The target is UPF0235 protein HOK11_00330, from Alphaproteobacteria.

Target sequence: MGVDRPWEVHKDGIRLRLRVTPRARHNAINGILDASAETGGPALKVSVTAPPADGKANAAVLALLAKALHVPKSSLSVIAGAAGRNKLIHIPGDGPTLIPMLEALVDEEAGSTAPKRGNERAKK

Starting nanobody, numbered sequentially along the chain: QVQLQESGGGLVQAGGSLRLSCVASGRTLSKHFMVWFRQAPGKERKFVAAIGRRNEVAAESVKGRFTISRDNAKNTVHLQMNSLKPEDTAVYYCHSLRRSSLPDYWGKGTQVTVSS

Computed backbone of the complex, before any changes:
Amino acid sequence: MGVDRPWEVHKDGIRLRLRVTPRARHNAINGILDASAETGGPALKVSVTAPPADGKANAAVLALLAKALHVPKSSLSVIAGAAGRNKLIHIPGDGPTLIPMLEALVDEEAGSTAPKRGNERAKK
Amino acid sequence: QVQLQESGGGLVQAGGSLRLSCVASGRTLSKHFMVWFRQAPGKERKFVAAIGRRNEVAAESVKGRFTISRDNAKNTVHLQMNSLKPEDTAVYYCHSLRRSSLPDYWGKGTQVTVSS
Repeated sequence: MGVDRPWEVHKDGIRLRLRVTPRARHNAINGILDASAETGGPALKVSVTAPPADGKANAAVLALLAKALHVPKSSLSVIAGAAGRNKLIHIPGDGPTLIPMLEALVDEEAGSTAPKRGNERAKK
Repeated sequence: QVQLQESGGGLVQAGGSLRLSCVASGRTLSKHFMVWFRQAPGKERKFVAAIGRRNEVAAESVKGRFTISRDNAKNTVHLQMNSLKPEDTAVYYCHSLRRSSLPDYWGKGTQVTVSS
């Protein structure tokens, strides 16, 4: 029926599944990773420059989401996967407002969840 | 560094239309997540509409009346506002977020006033 998404509506907001890459060159929102047995559902790919240690990656992830969705960072929480790269985040607020922002935020070029540089360069 | 400049606000009668523009200088908007917000006096800033690369969405309260679009050649995002109501009265802000590196930018806002 609908498109499978890394987020689900809950009474007091949404829950967002993430796949996080720490120690990246940039903080970034990198599109949607399709569901797999490891993730248990689709996940939003994010990169943070912060290292994985001492909760620094988690803090950077929450700051990234707060900026992108215009919600207070202190209102966000990691509710599962705090020690791993696959995380579940609670984002409080009005679901009908948050969902359209998330849809537009993840809108990316067709045919790419993670375009790998250097594979298909031989056009022309 | 990006500067955003909104324009197109003003006074309009209920039922009328306005078209807001947000022009960027200093950097192209083609990779930016763009959002229009509005803020009525004494109220919190509220989401109006957003546009990614192609997909656009609008808040339920303005769905069907407002349309966001982008013109990457002119480095501009528009908000077409039709069937305006007095409750649409607010300062409208353009917001830009680049998904890579994630710098974000705000315009200064443009006033929209809808009289009954």

Every structure and effect here is predicted, and none is measured.

## Variant 1

Problem: If I introduce Phe33→His in CDR1, with Ala50→Gly and Ile51→Gly in CDR2, does predicted binding go down?

Solution: Yes, steeply, and no reliable pose remains. Phe33 rests against target Met101, Ala104 and Leu105, while the other two only graze target Ala104. Added polarity or a looser backbone could be responsible.

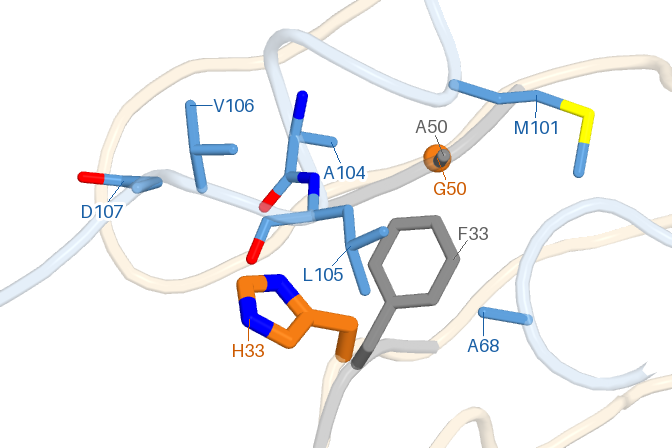
Phe33→His and Ala50→Gly overlaid on the earlier pose near target Met101, Ala104 and Leu105, with old side chains gray, new ones orange and the target blue. Dashes in these pictures mark polar contacts in a single prediction; the description keeps to bonds found in a majority of the models.

## Variant 2

Problem: How does Asn55→Thr in CDR2, with Arg99→Leu and Ser101→Asn in CDR3, look for binding?

Solution: Promising: predicted binding improves, and this becomes the running best. Thr55 adds a hydrogen bond to target Asp107. Leu99 gives up arginine's bonds to the target backbone but adds nonpolar contact with target Ile29. Asn101 leans on target His26, where serine made a hydrogen bond. The credit cannot be divided among the three.

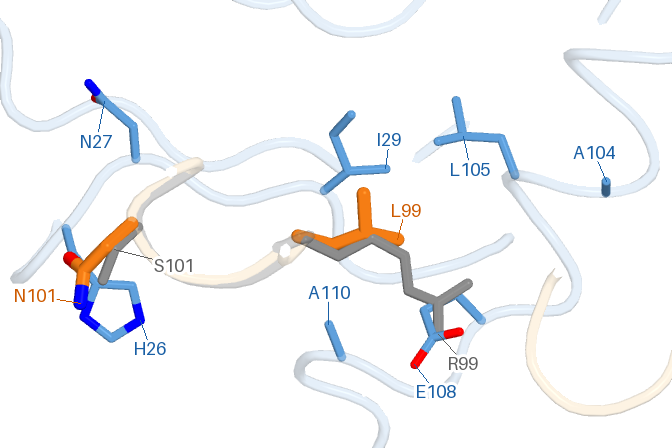
Arg99→Leu and Ser101→Asn beside target His26, Ile29 and Leu105.

## Variant 3

Problem: Does Gly52→Tyr in CDR2 sacrifice binding strength?

Solution: Yes, heavily, by prediction. Gly52 just brushes target Ala104 and Asp107, and tyrosine leaves the pose uncertain. Its ring may be too large for the gap.

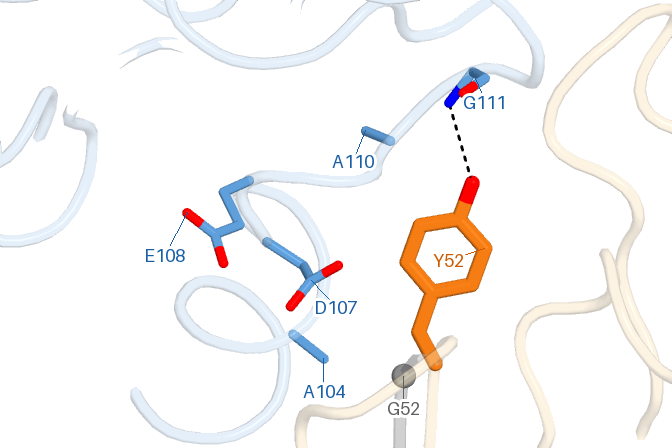
Gly52→Tyr near target Ala104 and Asp107.

## Variant 4

Problem: If I introduce Thr55→Gly in CDR2, does predicted binding fall?

Solution: Yes, sharply, with no dependable pose. Thr55 bonds to target Asp107 through both backbone and side chain. Glycine removes the hydroxyl and probably loosens the loop.

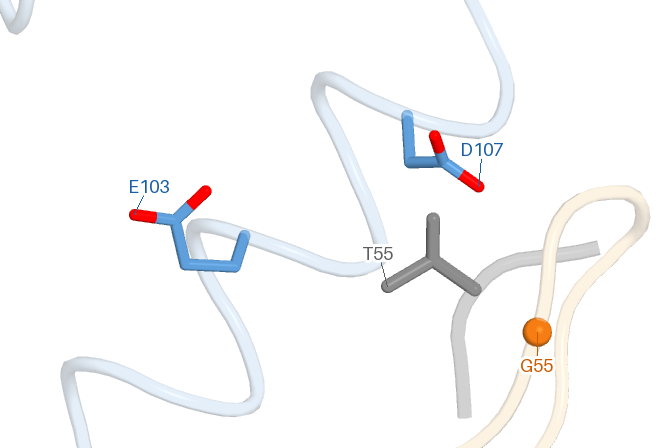
Thr55→Gly near target Glu103 and Asp107.

## Variant 5

Problem: How does Asn101→Leu in CDR3 look for binding?

Solution: Poor: predicted binding deteriorates badly, and the pose is unresolved. Asn101 touches target His26 and pairs backbones with target Asn27. This polar spot accommodates serine or asparagine and may not suit a greasy side chain.

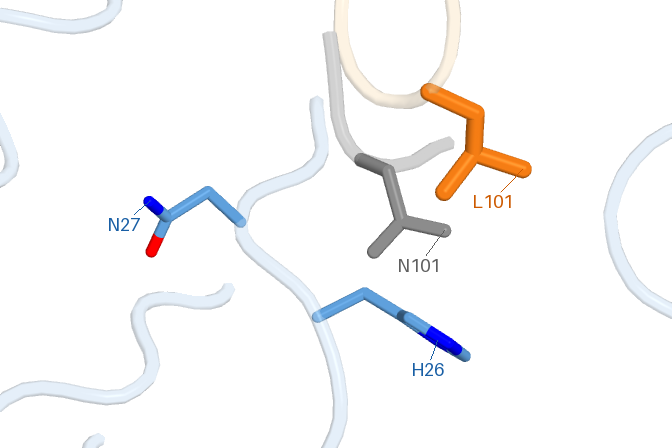
Asn101→Leu beside target His26 and Asn27.

## Variant 6

Problem: Does Ile51→Met in CDR2, with Leu97→Met and Leu102→Glu in CDR3, cost binding strength?

Solution: Yes, a large loss is predicted, with no convincing pose. Ile51 is marginal to the interface, Leu97 contacts target Ala68, and Leu102 lies against target Asn27, Ile29 and Leu64. Burying glutamate's charge there is a plausible but unisolated cause.

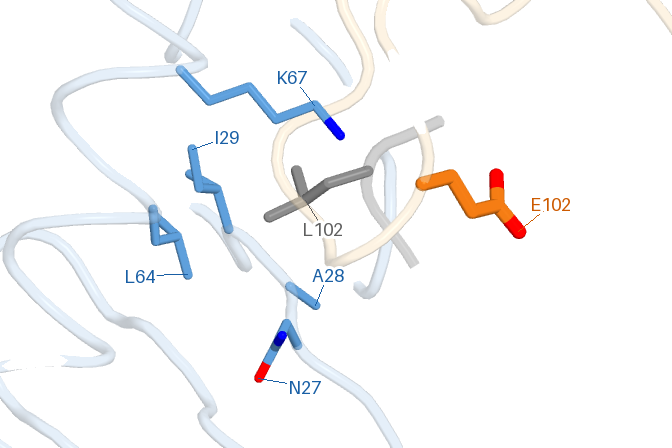
Leu102→Glu overlaid on the earlier pose near target Ile29, Leu64 and Lys67.

## Variant 7

Problem: If I introduce Lys31→Tyr in CDR1, Gly52→Leu in CDR2 and Asn101→Ser in CDR3, does modelled binding go down?

Solution: Yes, it plunges, leaving no trustworthy pose. Lys31 has no lasting target contact, and Ser101 is tolerated in the starting design. Suspicion, though not proof, falls on nonpolar Leu52 beside target Asp107.

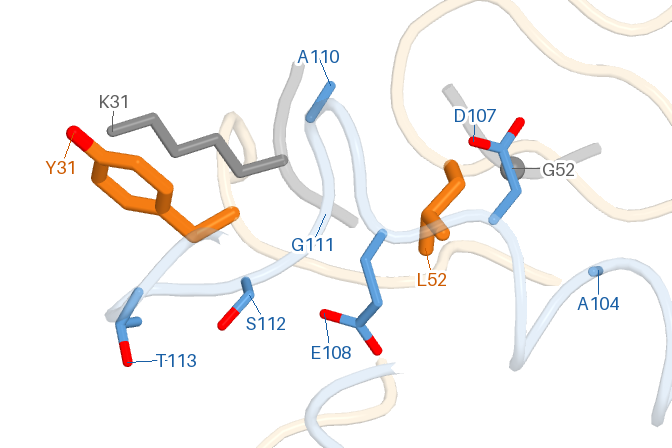
Gly52→Leu and Lys31→Tyr near target Ala104, Asp107 and Glu108.

## Variant 8

Problem: How does Gly52→Ala in CDR2, with Ser100→Gly and Leu102→Val in CDR3, look for binding?

Solution: Poor: predicted binding is far weaker and the pose unreliable. Gly52 and Ser100 only skim the target. Valine may fall short of target Leu64, which leucine reaches, but any of the three could be responsible.

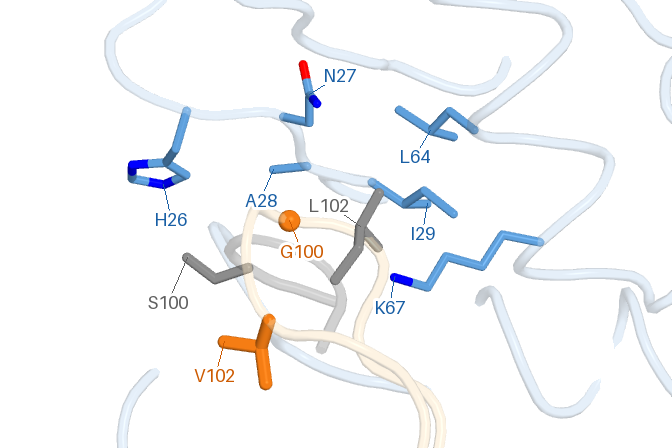
Leu102→Val and Ser100→Gly overlaid on the earlier pose near target Asn27, Ile29 and Leu64.

## Variant 9

Problem: Does Phe33→Ile in CDR1 sacrifice binding strength?

Solution: Yes, the predicted loss is severe, and no clear pose emerges. Isoleucine is nonpolar too, but branching next to the backbone may fit badly where phenylalanine meets target Met101, Ala104 and Leu105.

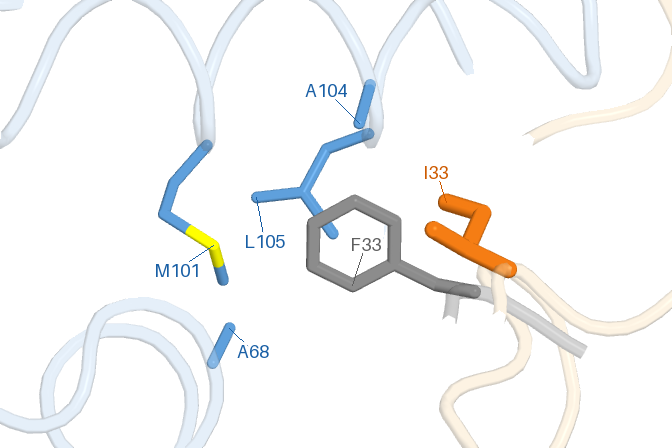
Phe33→Ile facing target Met101, Ala104 and Leu105.

## Variant 10

Problem: If I introduce Ile51→Val in CDR2, with Leu102→Tyr and Asp104→Tyr in CDR3, does predicted binding drop?

Solution: Yes, greatly, and the pose is in doubt. Ile51 hardly meets the target, but replacing Asp104 removes a salt bridge to target Lys67, and Tyr102 may crowd target Ile29 and Leu64. These effects cannot be separated.

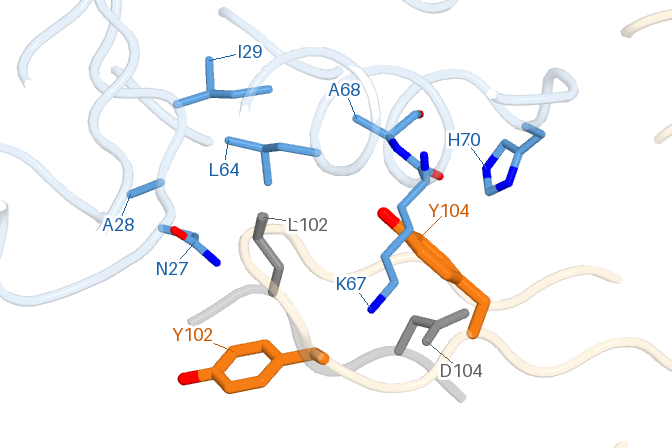
Leu102→Tyr and Asp104→Tyr near target Ile29, Leu64 and Lys67.

## Variant 11

Problem: How does Gly52→Asn in CDR2 look for binding?

Solution: Promising: computed binding improves, giving a new running best. Where glycine makes only glancing contact, asparagine hydrogen-bonds to the backbone of target Ala104 and rests on target Asp107. A compact amide apparently supplies a bond that alanine and leucine cannot, without tyrosine's bulk.

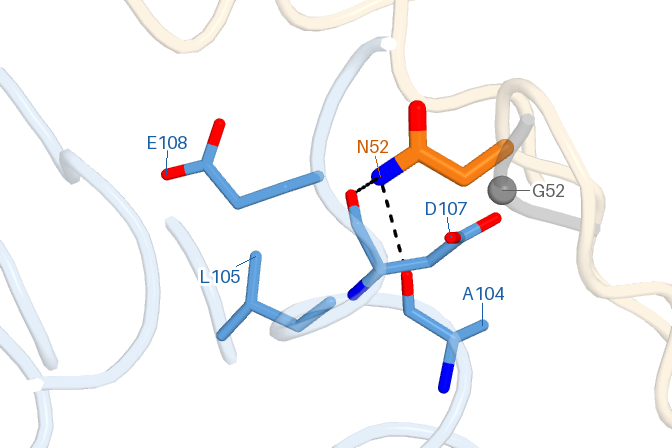
Gly52→Asn beside target Ala104 and Asp107.

## Variant 12

Problem: Does Leu102→Met in CDR3 give up binding strength?

Solution: No, predicted strength improves, and the mutation joins the running best. At this stage leucine packs only against target Leu64. Methionine also reaches target Asn27, Ala28 and Ile29, keeping the bond from its backbone to target Lys67. This broader fit of a flexible chain seems to outweigh two lost backbone hydrogen bonds, from binder Arg53 to target Asp107 and binder Asn101 to target Asn27.

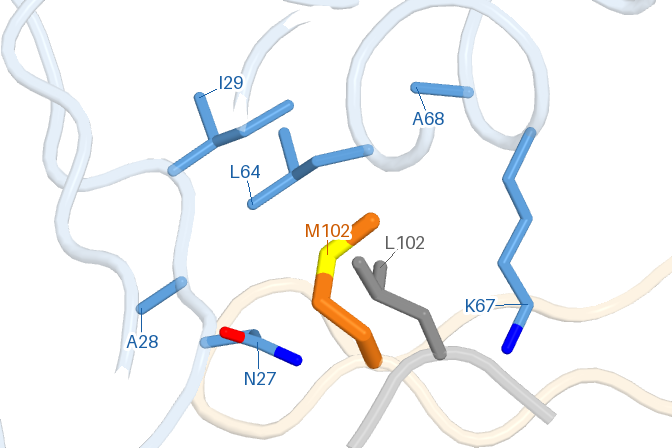
Leu102→Met among target Asn27, Ala28, Ile29 and Leu64.

## Variant 13

Problem: If I introduce Ala58→Tyr in CDR2, does predicted binding go down?

Solution: Yes, a long way. Alanine grazes target Pro100, and tyrosine makes no consistent target contact. So small a contact change does not explain the loss.

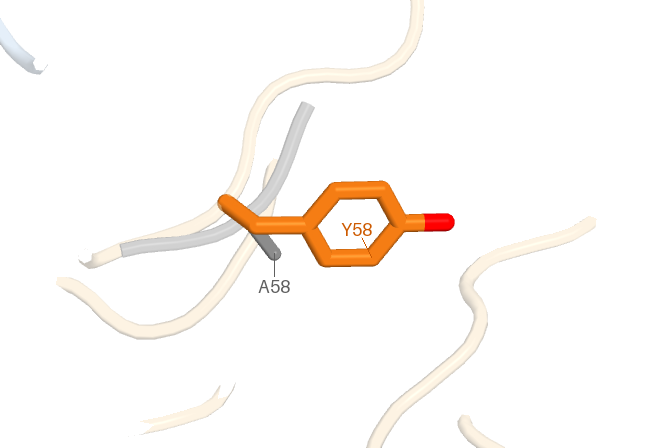
Ala58→Tyr with the old binder overlaid on the new pose, and no target residue near enough to draw.

## Variant 14

Problem: How does Arg54→Glu in CDR2 look for binding?

Solution: Poor: predicted binding worsens greatly, with no credible pose. The backbone of Arg54 bonds to target Asp107, which is followed by Glu108 and Glu109. This acidic stretch probably repels glutamate.

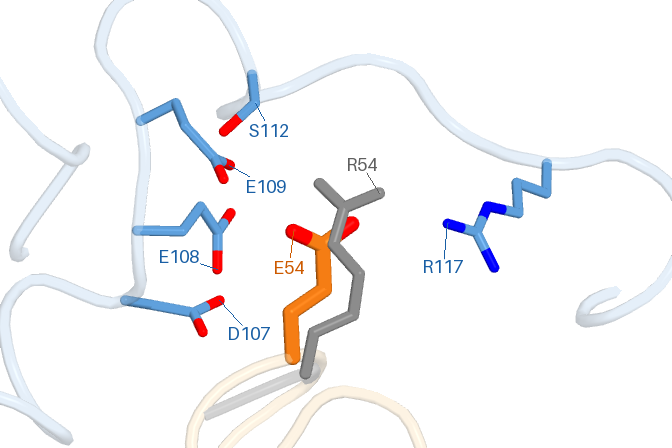
Arg54→Glu overlaid on the earlier pose near target Asp107, Glu108 and Glu109.

## Variant 15

Problem: Does Phe33→Leu in CDR1 sacrifice binding strength?

Solution: No, predicted strength improves, and this is the new running best. Leucine touches target Met101, Ala104 and Leu105 only lightly. However, binder Val35 now meets target Met101 and binder Arg54 bonds to the backbone of target Asp107, although binder Thr55 loses contact with target Ala104. Leucine, smaller than phenylalanine and branching farther out than isoleucine, may let its neighbors settle closer.

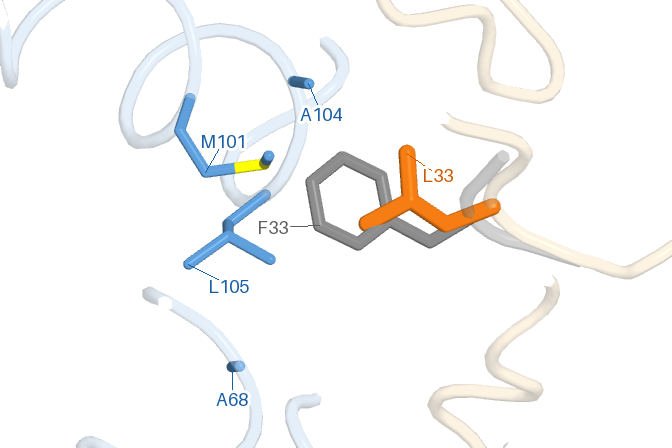
Phe33→Leu facing target Met101, Ala104 and Leu105.

## Variant 16

Problem: If I introduce Leu33→Thr in CDR1, does predicted binding fall?

Solution: Yes, steeply, and the pose becomes uncertain. Threonine branches like isoleucine and adds a hydroxyl. Both features may be ill suited to target Met101, Ala104 and Leu105, which leucine brushes.

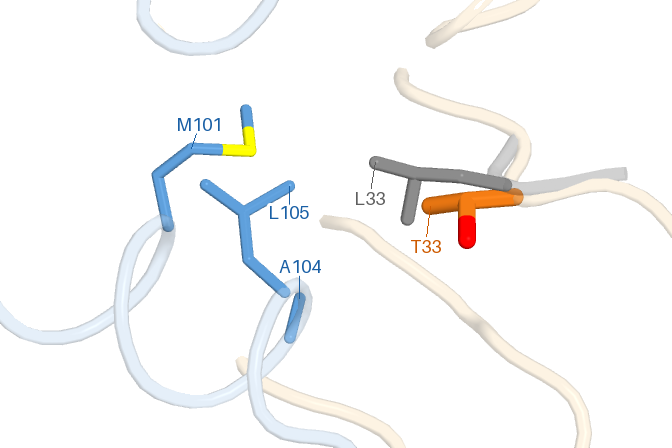
Leu33→Thr overlaid on the earlier pose near target Met101, Ala104 and Leu105.

## What the target wants

Variant 15 is the best overall, carrying Phe33→Leu, Gly52→Asn, Asn55→Thr, Arg99→Leu, Ser101→Asn and Leu102→Met. It is predicted to bind far better than the starting design, with a confidently modelled interface.

Final sequence: QVQLQESGGGLVQAGGSLRLSCVASGRTLSKHLMVWFRQAPGKERKFVAAINRRTEVAAESVKGRFTISRDNAKNTVHLQMNSLKPEDTAVYYCHSLRLSNMPDYWGKGTQVTVSS

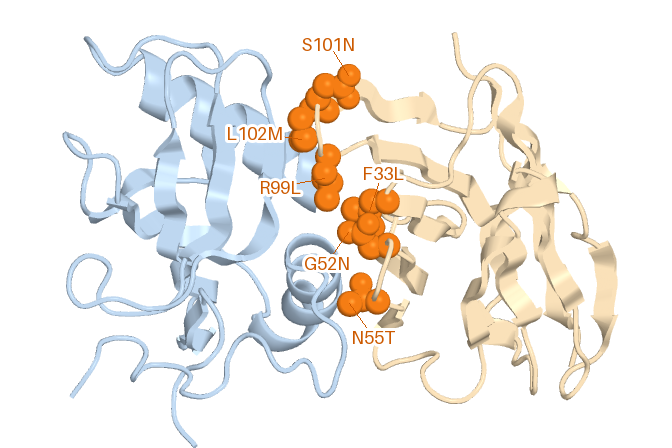
The final complex, with the target pale blue, the binder pale orange and the changed side chains as orange spheres.

The predictions favor nonpolar side chains against the target's hydrophobic patches: binder Met102 and Leu99 at target Ile29, Leu97 at target Ala68, and Val35, Phe47 and Val57 around target Pro100 and Met101. Binder Phe37, His95 and Trp106 surround target His70.

Around target Asp107, they favor compact hydrogen-bonding residues, binder Asn52 and Thr55, with positive Arg54 forming a salt bridge. Binder Asp104 makes another to target Lys67. Position 101 of the binder prefers a small polar residue, and position 33 does best with leucine.

On the binder, the predictions argue against isoleucine or threonine at 33, tyrosine at 52 or 58, glutamate at 54, glycine at 55 and leucine at 101. Glutamate, valine and tyrosine at 102 are also suspect, though each appears only alongside other mutations.